# Side-chain changes in a nanobody against a fungal glutaredoxin domain

The target is a glutaredoxin domain-containing protein from Wallemia ichthyophaga: MSEAESFIDSMLSHHLIAVVVYSSIPACQAVLDNISLLQIRSKDLVILDLDEFDGEEATELRQYLYKITHRYDMPFVFFRGTDIPSVYGVDKGDFYFSELQQQLYRNGRQ

The starting binder is a nanobody (VHH): QVQLQESGGGLVQPGGSLRLSCAASGTLIEFNTVGWYRQAPGKERELVASILPLGSTSYAESVEGRFTISRDNVKNTLYLQMNSLKPEDTAMYYCRDLKFGSWGQGTQVTVSS

The two are predicted to dock like this:
Amino acid sequence: MSEAESFIDSMLSHHLIAVVVYSSIPACQAVLDNISLLQIRSKDLVILDLDEFDGEEATELRQYLYKITHRYDMPFVFFRGTDIPSVYGVDKGDFYFSELQQQLYRNGRQ
Amino acid sequence: QVQLQESGGGLVQPGGSLRLSCAASGTLIEFNTVGWYRQAPGKERELVASILPLGSTSYAESVEGRFTISRDNVKNTLYLQMNSLKPEDTAMYYCRDLKFGSWGQGTQVTVSS
Repeated sequence: MSEAESFIDSMLSHHLIAVVVYSSIPACQAVLDNISLLQIRSKDLVILDLDEFDGEEATELRQYLYKITHRYDMPFVFFRGTDIPSVYGVDKGDFYFSELQQQLYRNGRQ
Repeated sequence: QVQLQESGGGLVQPGGSLRLSCAASGTLIEFNTVGWYRQAPGKERELVASILPLGSTSYAESVEGRFTISRDNVKNTLYLQMNSLKPEDTAMYYCRDLKFGSWGQGTQVTVSS
């Protein structure tokens, strides 16, 4: 298991919600903006910005994300370690806001 | 809410050593880019050292080789080991989450003979 794979597994196991973005991509920023409206506790939310990493590290992280989700499109949103794949042709910000709001209500967050 | 509390500052002679601590709550520093800044009187805050989520470190040229940033993920605490201290290292030292950073209260380091 590579360092990148171990990091992602650990990140997903420690956070209720994990969001992986390239901050330079407008669709990712739209999702971040909408998720911020849910006021998720900081202990429950992690945002991993691949733009912070060098190209090789970012590639390794993204390759592992593909292995576990079978998709490359940004952003990734995970709830309890499982990705919430978006539906083709929808506004990702609205989609992930609605999905997370539903999950948070149904599951009672801590 | 993310809270950061610096400690470990003090008065030390040139050539001495200090270890600063930053206890974090409300976030896990293991998964965030975190670092130390300092501010001397009359100067702007400057980044002294940072550590990325995967462990890569970066240092200001003025402290490289003398300061070491590290973290303890069990205690959720960031450290700055400062060796070979010089009078120009005198400043208030702050830790910060560089992505979602709020400032802590800081800890004073004074290096004088």

Residues are numbered sequentially along each chain, without an antibody scheme. All structures and binding effects here are model predictions, not experimental findings.

## The site

On the target, Phe7, Ser10, Met11 and His14 form a helical face, with His15 just beyond. Nearby lie Ser42 and Lys43, a strand from Leu45 to Leu48, and Glu52 and Phe53.

The binder's CDR1 loop covers the helical face with Leu28 and Phe31, and also reaches Ser42, Lys43 and Glu52. In CDR2, Pro53 and Leu54 rest on the target's Phe7 and Phe53, while CDR3 meets the strand through Lys99 and Phe100. Each candidate is compared with the baseline, the best design so far. Mutated positions always belong to the binder.

## Gly26→Asn and Thr33→His

In CDR1, Gly26 makes backbone hydrogen bonds to the target's Ser42 and Lys43, and Thr33 hydrogen-bonds to its Glu52. With both mutations, the binder is predicted to bind more strongly, and this candidate becomes the baseline.

Asn26 keeps the backbone bonds. His33 keeps the bond to Glu52 and also packs against it, while the binder's Gln1 gains contacts with the target's Arg41 and Ser42. The larger histidine may help, but this pair alone cannot show which mutation matters.

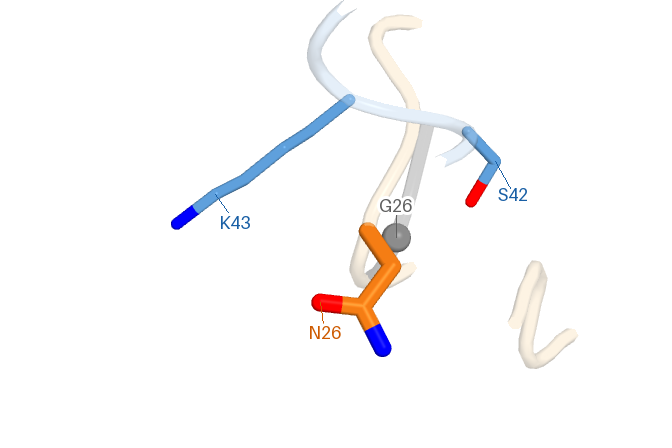
Gly26→Asn beside the target's Ser42 and Lys43, with the old residue gray, the new one orange and target residues blue. Each close-up shows one of several predicted models, with close polar atoms joined by dashes; only those that persist from model to model count as bonds in the text.

## Leu52→Lys

Leu52, in CDR2, lies against the target's Glu52 and Phe53. With lysine here, the predicted hold loosens, so leucine stays.

Lys52 still touches Glu52 and hydrogen-bonds to its backbone, but forms no salt bridge and gives up Phe53. The binder's Gln1 and Leu54 also lose contacts. A charged tip probably compensates poorly for lost nonpolar packing.

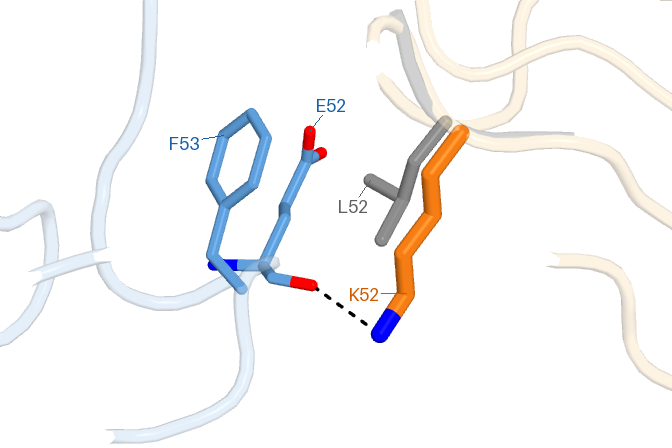
Leu52→Lys with the target's Glu52 and Phe53.

## Ser56→Lys

Ser56, in CDR2, only grazes the target's Glu57. Lysine yields a binder expected to grip about as firmly as the baseline, and is not adopted.

Lys56 forms a salt bridge with the target's Asp54, while the binder's Gln1 loses its contacts. Ion pairs at an interface's edge compete with water, which may explain the lack of gain.

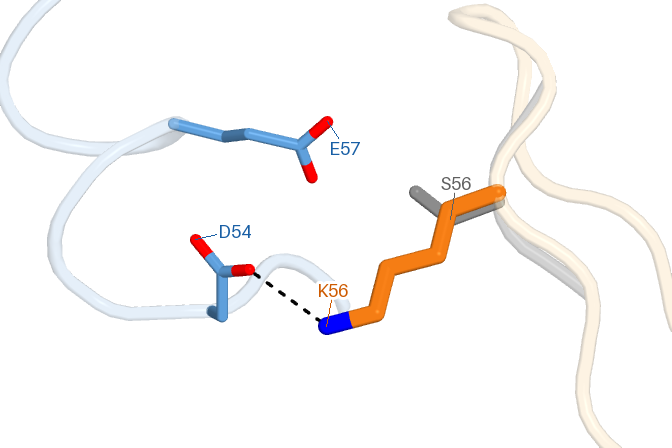
Ser56→Lys with the target's Asp54 and Glu57.

## Pro53→Met and Ser56→His

Pro53 sits against the target's Phe7 and Phe53, and Ser56 brushes its Glu57. Together, these mutations sharply decrease predicted affinity, and both are dropped.

The candidate has no reliable pose from which to read contacts. Proline's ring restrains the backbone and fits well against aromatic faces, so its loss is a plausible cause, though His56 may contribute.

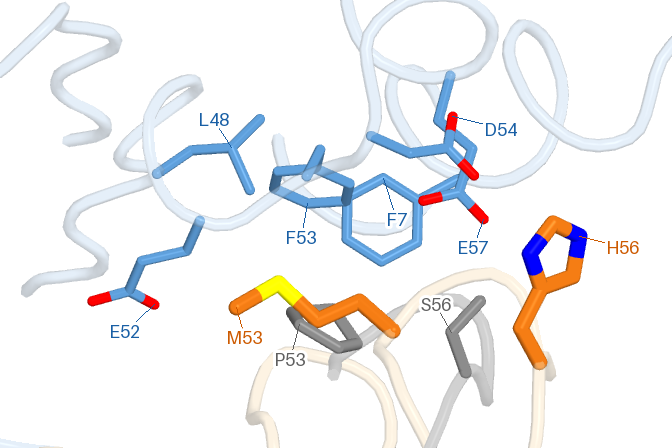
Pro53→Met and Ser56→His near the target's Phe7, Phe53, Asp54 and Glu57.

## Lys99→Asn

In the current baseline, Lys99 of CDR3 packs against the target's Asp49 and forms a salt bridge with it. Asparagine appears to help predicted binding greatly and is carried forward.

Asn99 hydrogen-bonds to the backbone of the target's Ile47, and the binder's Phe100 moves from Ile47 onto Ser42 and Leu45. A short, neutral amide suits a strand's exposed backbone and may let CDR3 settle better. Here, giving up a salt bridge accompanies a large gain.

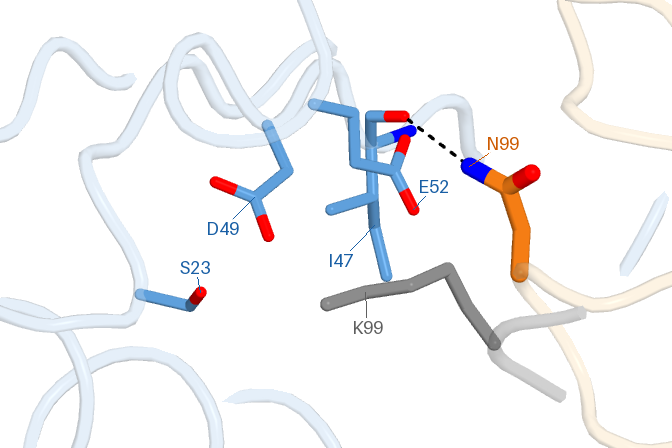
Lys99→Asn near the target's Ile47, Asp49 and Glu52.

## Asn26→Gly

Asn26 bonds through its backbone to the target's Ser42 and Lys43. If glycine is restored, the binder is predicted to bind about as strongly, so the baseline keeps asparagine.

Gly26 makes the same bonds, although the binder's Gln1 and Val2 each lose a hydrogen bond to Ser42. The side chain seems dispensable, which points indirectly to His33 as the source of the first gain.

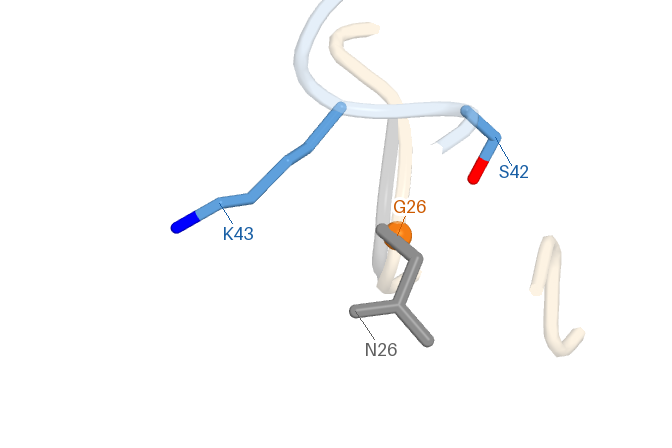
Asn26→Gly with the target's Ser42 and Lys43.

## Phe31→Ile and Asn99→Phe

Phe31 spans the target's Phe7, Ser10, Met11, His14 and His15, while Asn99 bonds to its Ile47 backbone. With these mutations, the modelled hold loosens drastically, and neither is kept.

No dependable pose emerges. Isoleucine offers less surface than an aromatic ring, and phenylalanine cannot replace the amide's hydrogen bond, so either could be responsible.

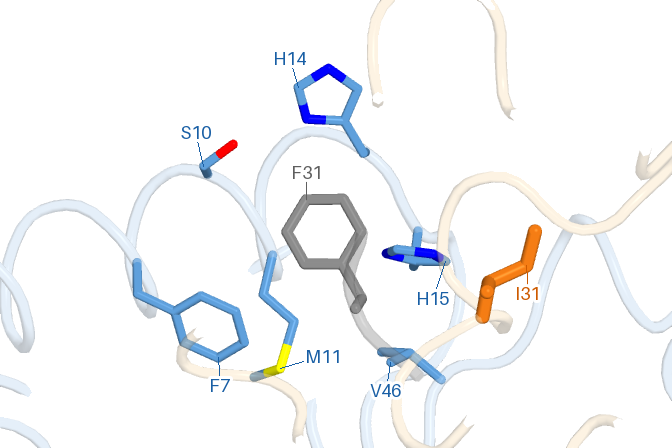
Phe31→Ile laid onto the earlier design's pose, among the target's Phe7, Ser10, Met11, His14 and His15.

## Leu52→Tyr and Phe100→Tyr

Leu52 now touches just the target's Glu52, and Phe100 rests on its Ser42 and Leu45. The two tyrosines yield a binder predicted to grip far less firmly, so the baseline stands.

Tyr52 still packs on Glu52. Tyr100 keeps Ser42 but trades packing on Leu45 for a hydrogen bond to its backbone, and the binder's Leu54 gains contact with the target's Glu57. These modest changes do not explain so large a loss.

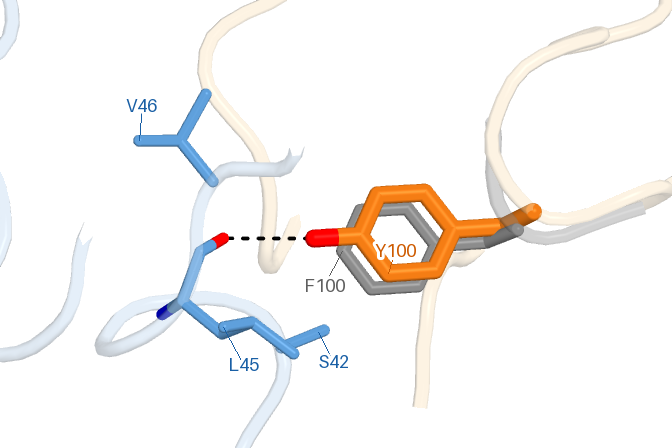
Phe100→Tyr with the target's Ser42, Leu45 and Val46.

## Phe31→Tyr and Phe100→Met

Phe31 covers the target's helical face, and Phe100 lies on its Ser42 and Leu45. This pair greatly decreases computed affinity and is set aside.

Tyr31 keeps its packing and adds hydrogen bonds to the target's Ser10 and His14, and Met100 touches the same residues as phenylalanine did. However, the pose shifts and Asn99 loses its bond to Ile47. Flexible methionine may brace CDR3 less well than a ring, but the two mutations are not separated here.

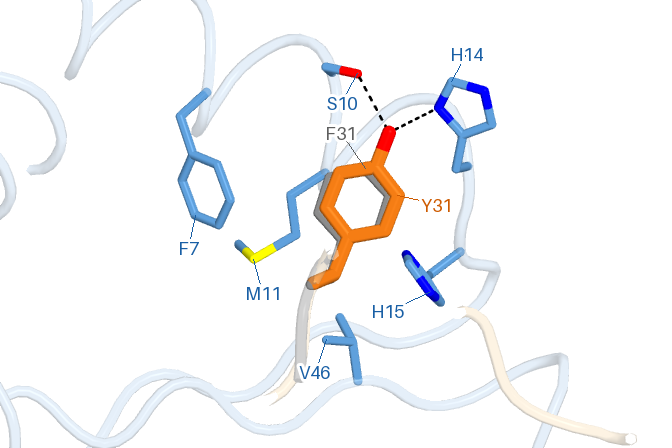
Phe31→Tyr among the target's Phe7, Ser10, Met11, His14 and His15.

## His33→Val and Pro53→Leu

His33 packs against and hydrogen-bonds to the target's Glu52, while Pro53 meets its Phe7 and Phe53. The pair appears to hurt predicted binding severely and is discarded.

The model cannot place this binder with confidence. Valine's side chain cannot hydrogen-bond, and leucine lacks proline's rigidity. Both candidates lacking Pro53 lose their pose, though each carries a second mutation.

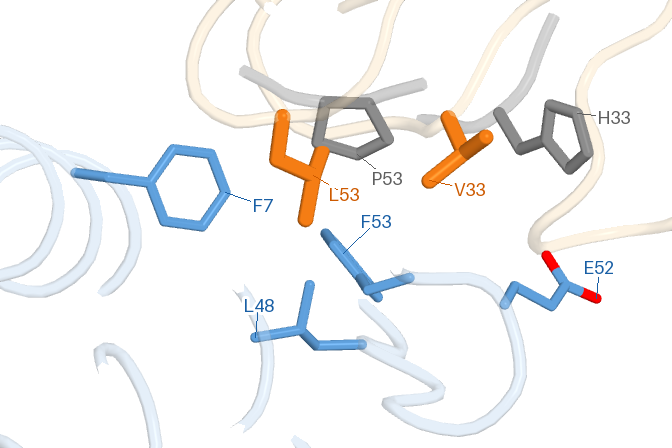
Pro53→Leu and His33→Val near the target's Phe7, Leu48, Glu52 and Phe53.

## Leu28→Tyr and Phe100→Val

Leu28 leans on the target's His14, and Phe100 on its Ser42 and Leu45. If both are mutated, the binder is expected to bind much less strongly, so neither change is retained.

Tyr28 reaches His15 as well as His14, but Val100 makes no consistent contact. Valine is probably too short to fill the ring's place, although a cost from Tyr28 cannot be excluded.

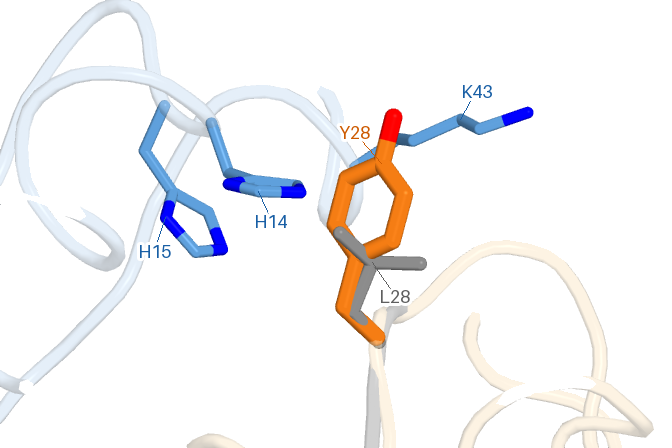
Leu28→Tyr with the target's His14, His15 and Lys43.

## Ser56→Arg

Ser56 sits at the rim, scarcely reaching the target's Glu57. With arginine, the predicted hold is essentially unchanged, and serine stays.

Arg56 packs on the target's Asp54 and forms salt bridges with both Asp54 and Glu57. As with lysine, the cost of shedding water and ordering a long side chain may cancel the attraction.

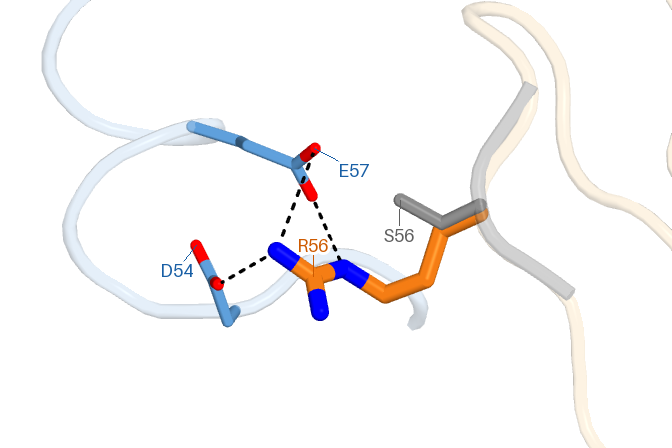
Ser56→Arg with the target's Asp54 and Glu57.

## Phe31→Trp

Phe31 contacts the target's Phe7, Ser10, Met11, His14 and His15. Tryptophan yields a binder modelled to grip far less firmly, and is rejected.

Trp31 touches the same residues, so contacts alone do not explain the loss. The larger double ring may simply fit this face poorly.

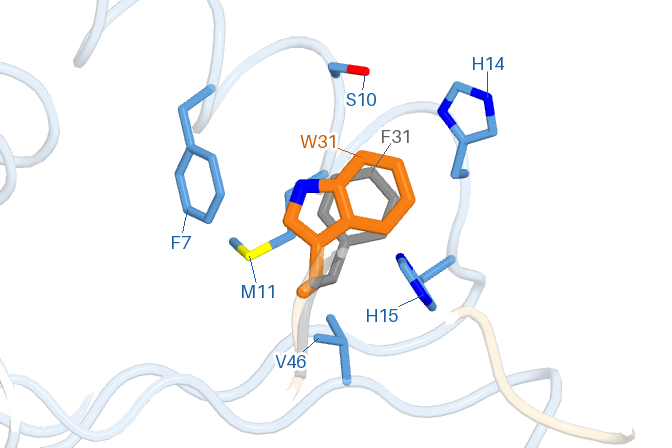
Phe31→Trp among the target's Phe7, Ser10, Met11, His14 and His15.

## Phe31→Tyr and Leu52→Ile

Phe31 lies across the target's helical face, and Leu52 against its Glu52. Together, these mutations increase predicted affinity, and both enter the baseline.

Tyr31 hydrogen-bonds to the target's Ser10 and His14 while packing on Phe7, Ser10, Met11 and His15. Ile52 touches the target's Phe53 as well as Glu52. A hydroxyl suits this partly polar face, and isoleucine suits the aromatic neighbor, so either may help. Tyr31 is evidently tolerated here, which casts suspicion on Met100 in the earlier pairing.

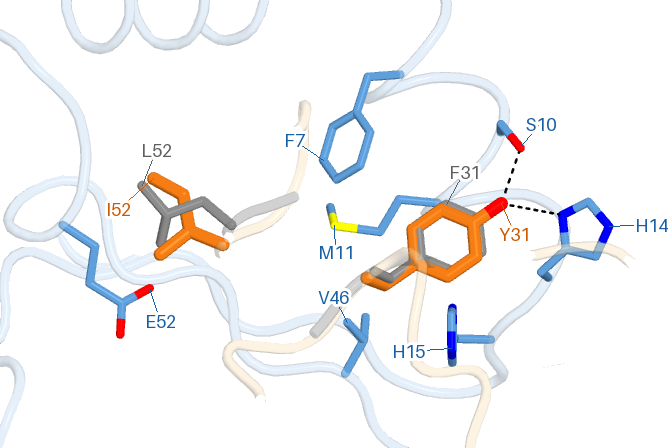
Phe31→Tyr and Leu52→Ile near the target's Phe7, Ser10, Met11, His14, His15 and Glu52.

## Asn32→Val and Leu54→Ile

Asn32, in CDR1, has only a glancing contact with the target's Val46, whereas Leu54 nestles among its Glu3, Phe7, Phe53 and Leu61. The pair seems to hurt predicted binding badly and is dropped.

No trustworthy pose remains. Isoleucine branches closer to the backbone and may not fit leucine's niche, or Val32 may disturb the shape of CDR1.

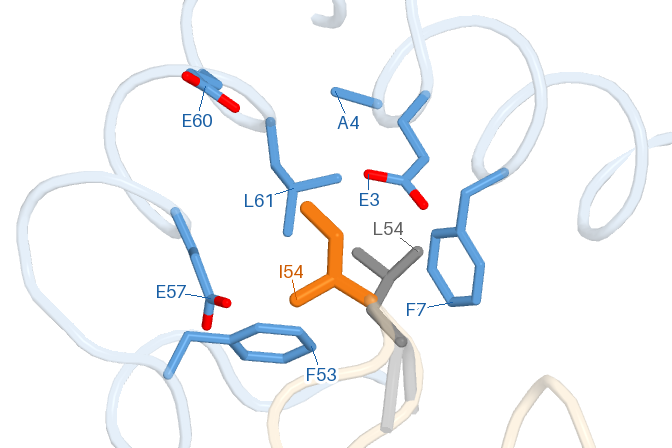
Leu54→Ile among the target's Glu3, Phe7, Phe53 and Leu61.

## Leu54→Phe and Asn99→Asp

Leu54 occupies that same niche, and Asn99 bonds to the target's Ile47 backbone. With both replaced, the binder is predicted to bind far less strongly, and the baseline is unchanged.

Again the placement is uncertain. Phenylalanine may crowd the niche, while aspartate loses the amide's hydrogen-bond donor and brings negative charge toward an acidic region. Neither effect is isolated.

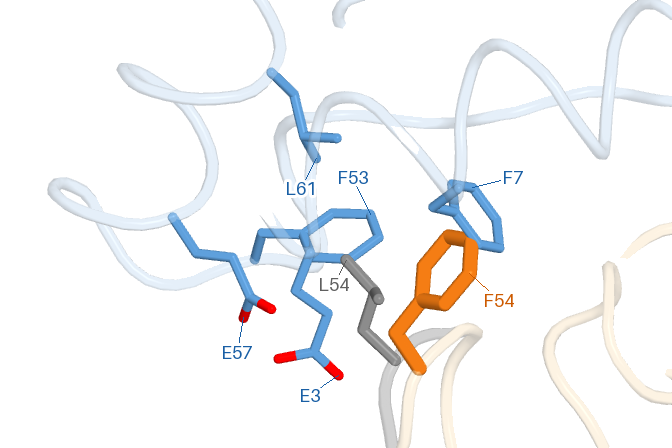
Leu54→Phe laid onto the earlier design's pose, among the target's Glu3, Phe7, Phe53, Glu57 and Leu61.

## The resulting design

The best design overall carries Gly26→Asn, Phe31→Tyr, Thr33→His, Leu52→Ile and Lys99→Asn: QVQLQESGGGLVQPGGSLRLSCAASNTLIEYNHVGWYRQAPGKERELVASIIPLGSTSYAESVEGRFTISRDNVKNTLYLQMNSLKPEDTAMYYCRDLNFGSWGQGTQVTVSS

It is predicted to bind far more strongly than the starting nanobody, with a confidently modelled interface.

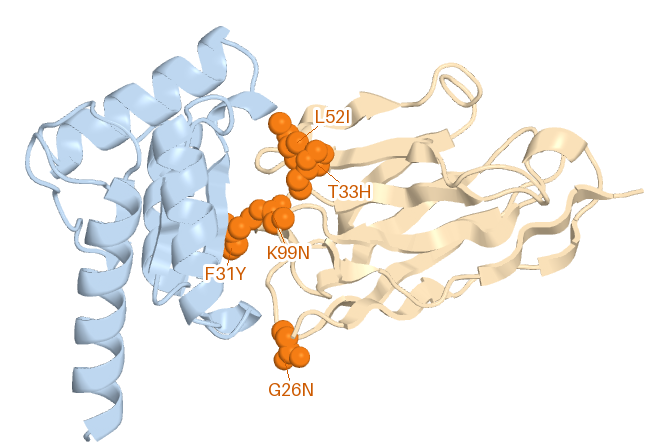
The whole final complex, with the target pale blue, the binder pale orange and side chains that differ from the start as orange spheres.

## What this target wants from a binder

The predictions favor a single aromatic ring at binder position 31, across the target's helical face. Phenylalanine serves, as does tyrosine alongside Ile52, but tryptophan is strongly disfavored. Around the target's Phe7 and Phe53, they favor nonpolar Ile52, Pro53 and Leu54, with His33 bonding to the target's Glu52.

Along the strand, the best-supported choice is a short, neutral amide at position 99, bonding to the target's Ile47 backbone, with Phe100 beside it. Every candidate replacing Pro53, Leu54, Asn99 or Phe100 fares much worse, though always with a second mutation present.

Position 26 works through its backbone and accepts glycine or asparagine. The predictions give no reason to add positive charge merely because the target is acidic: it brings no gain at position 56, and lysine is disfavored at 52 and 99.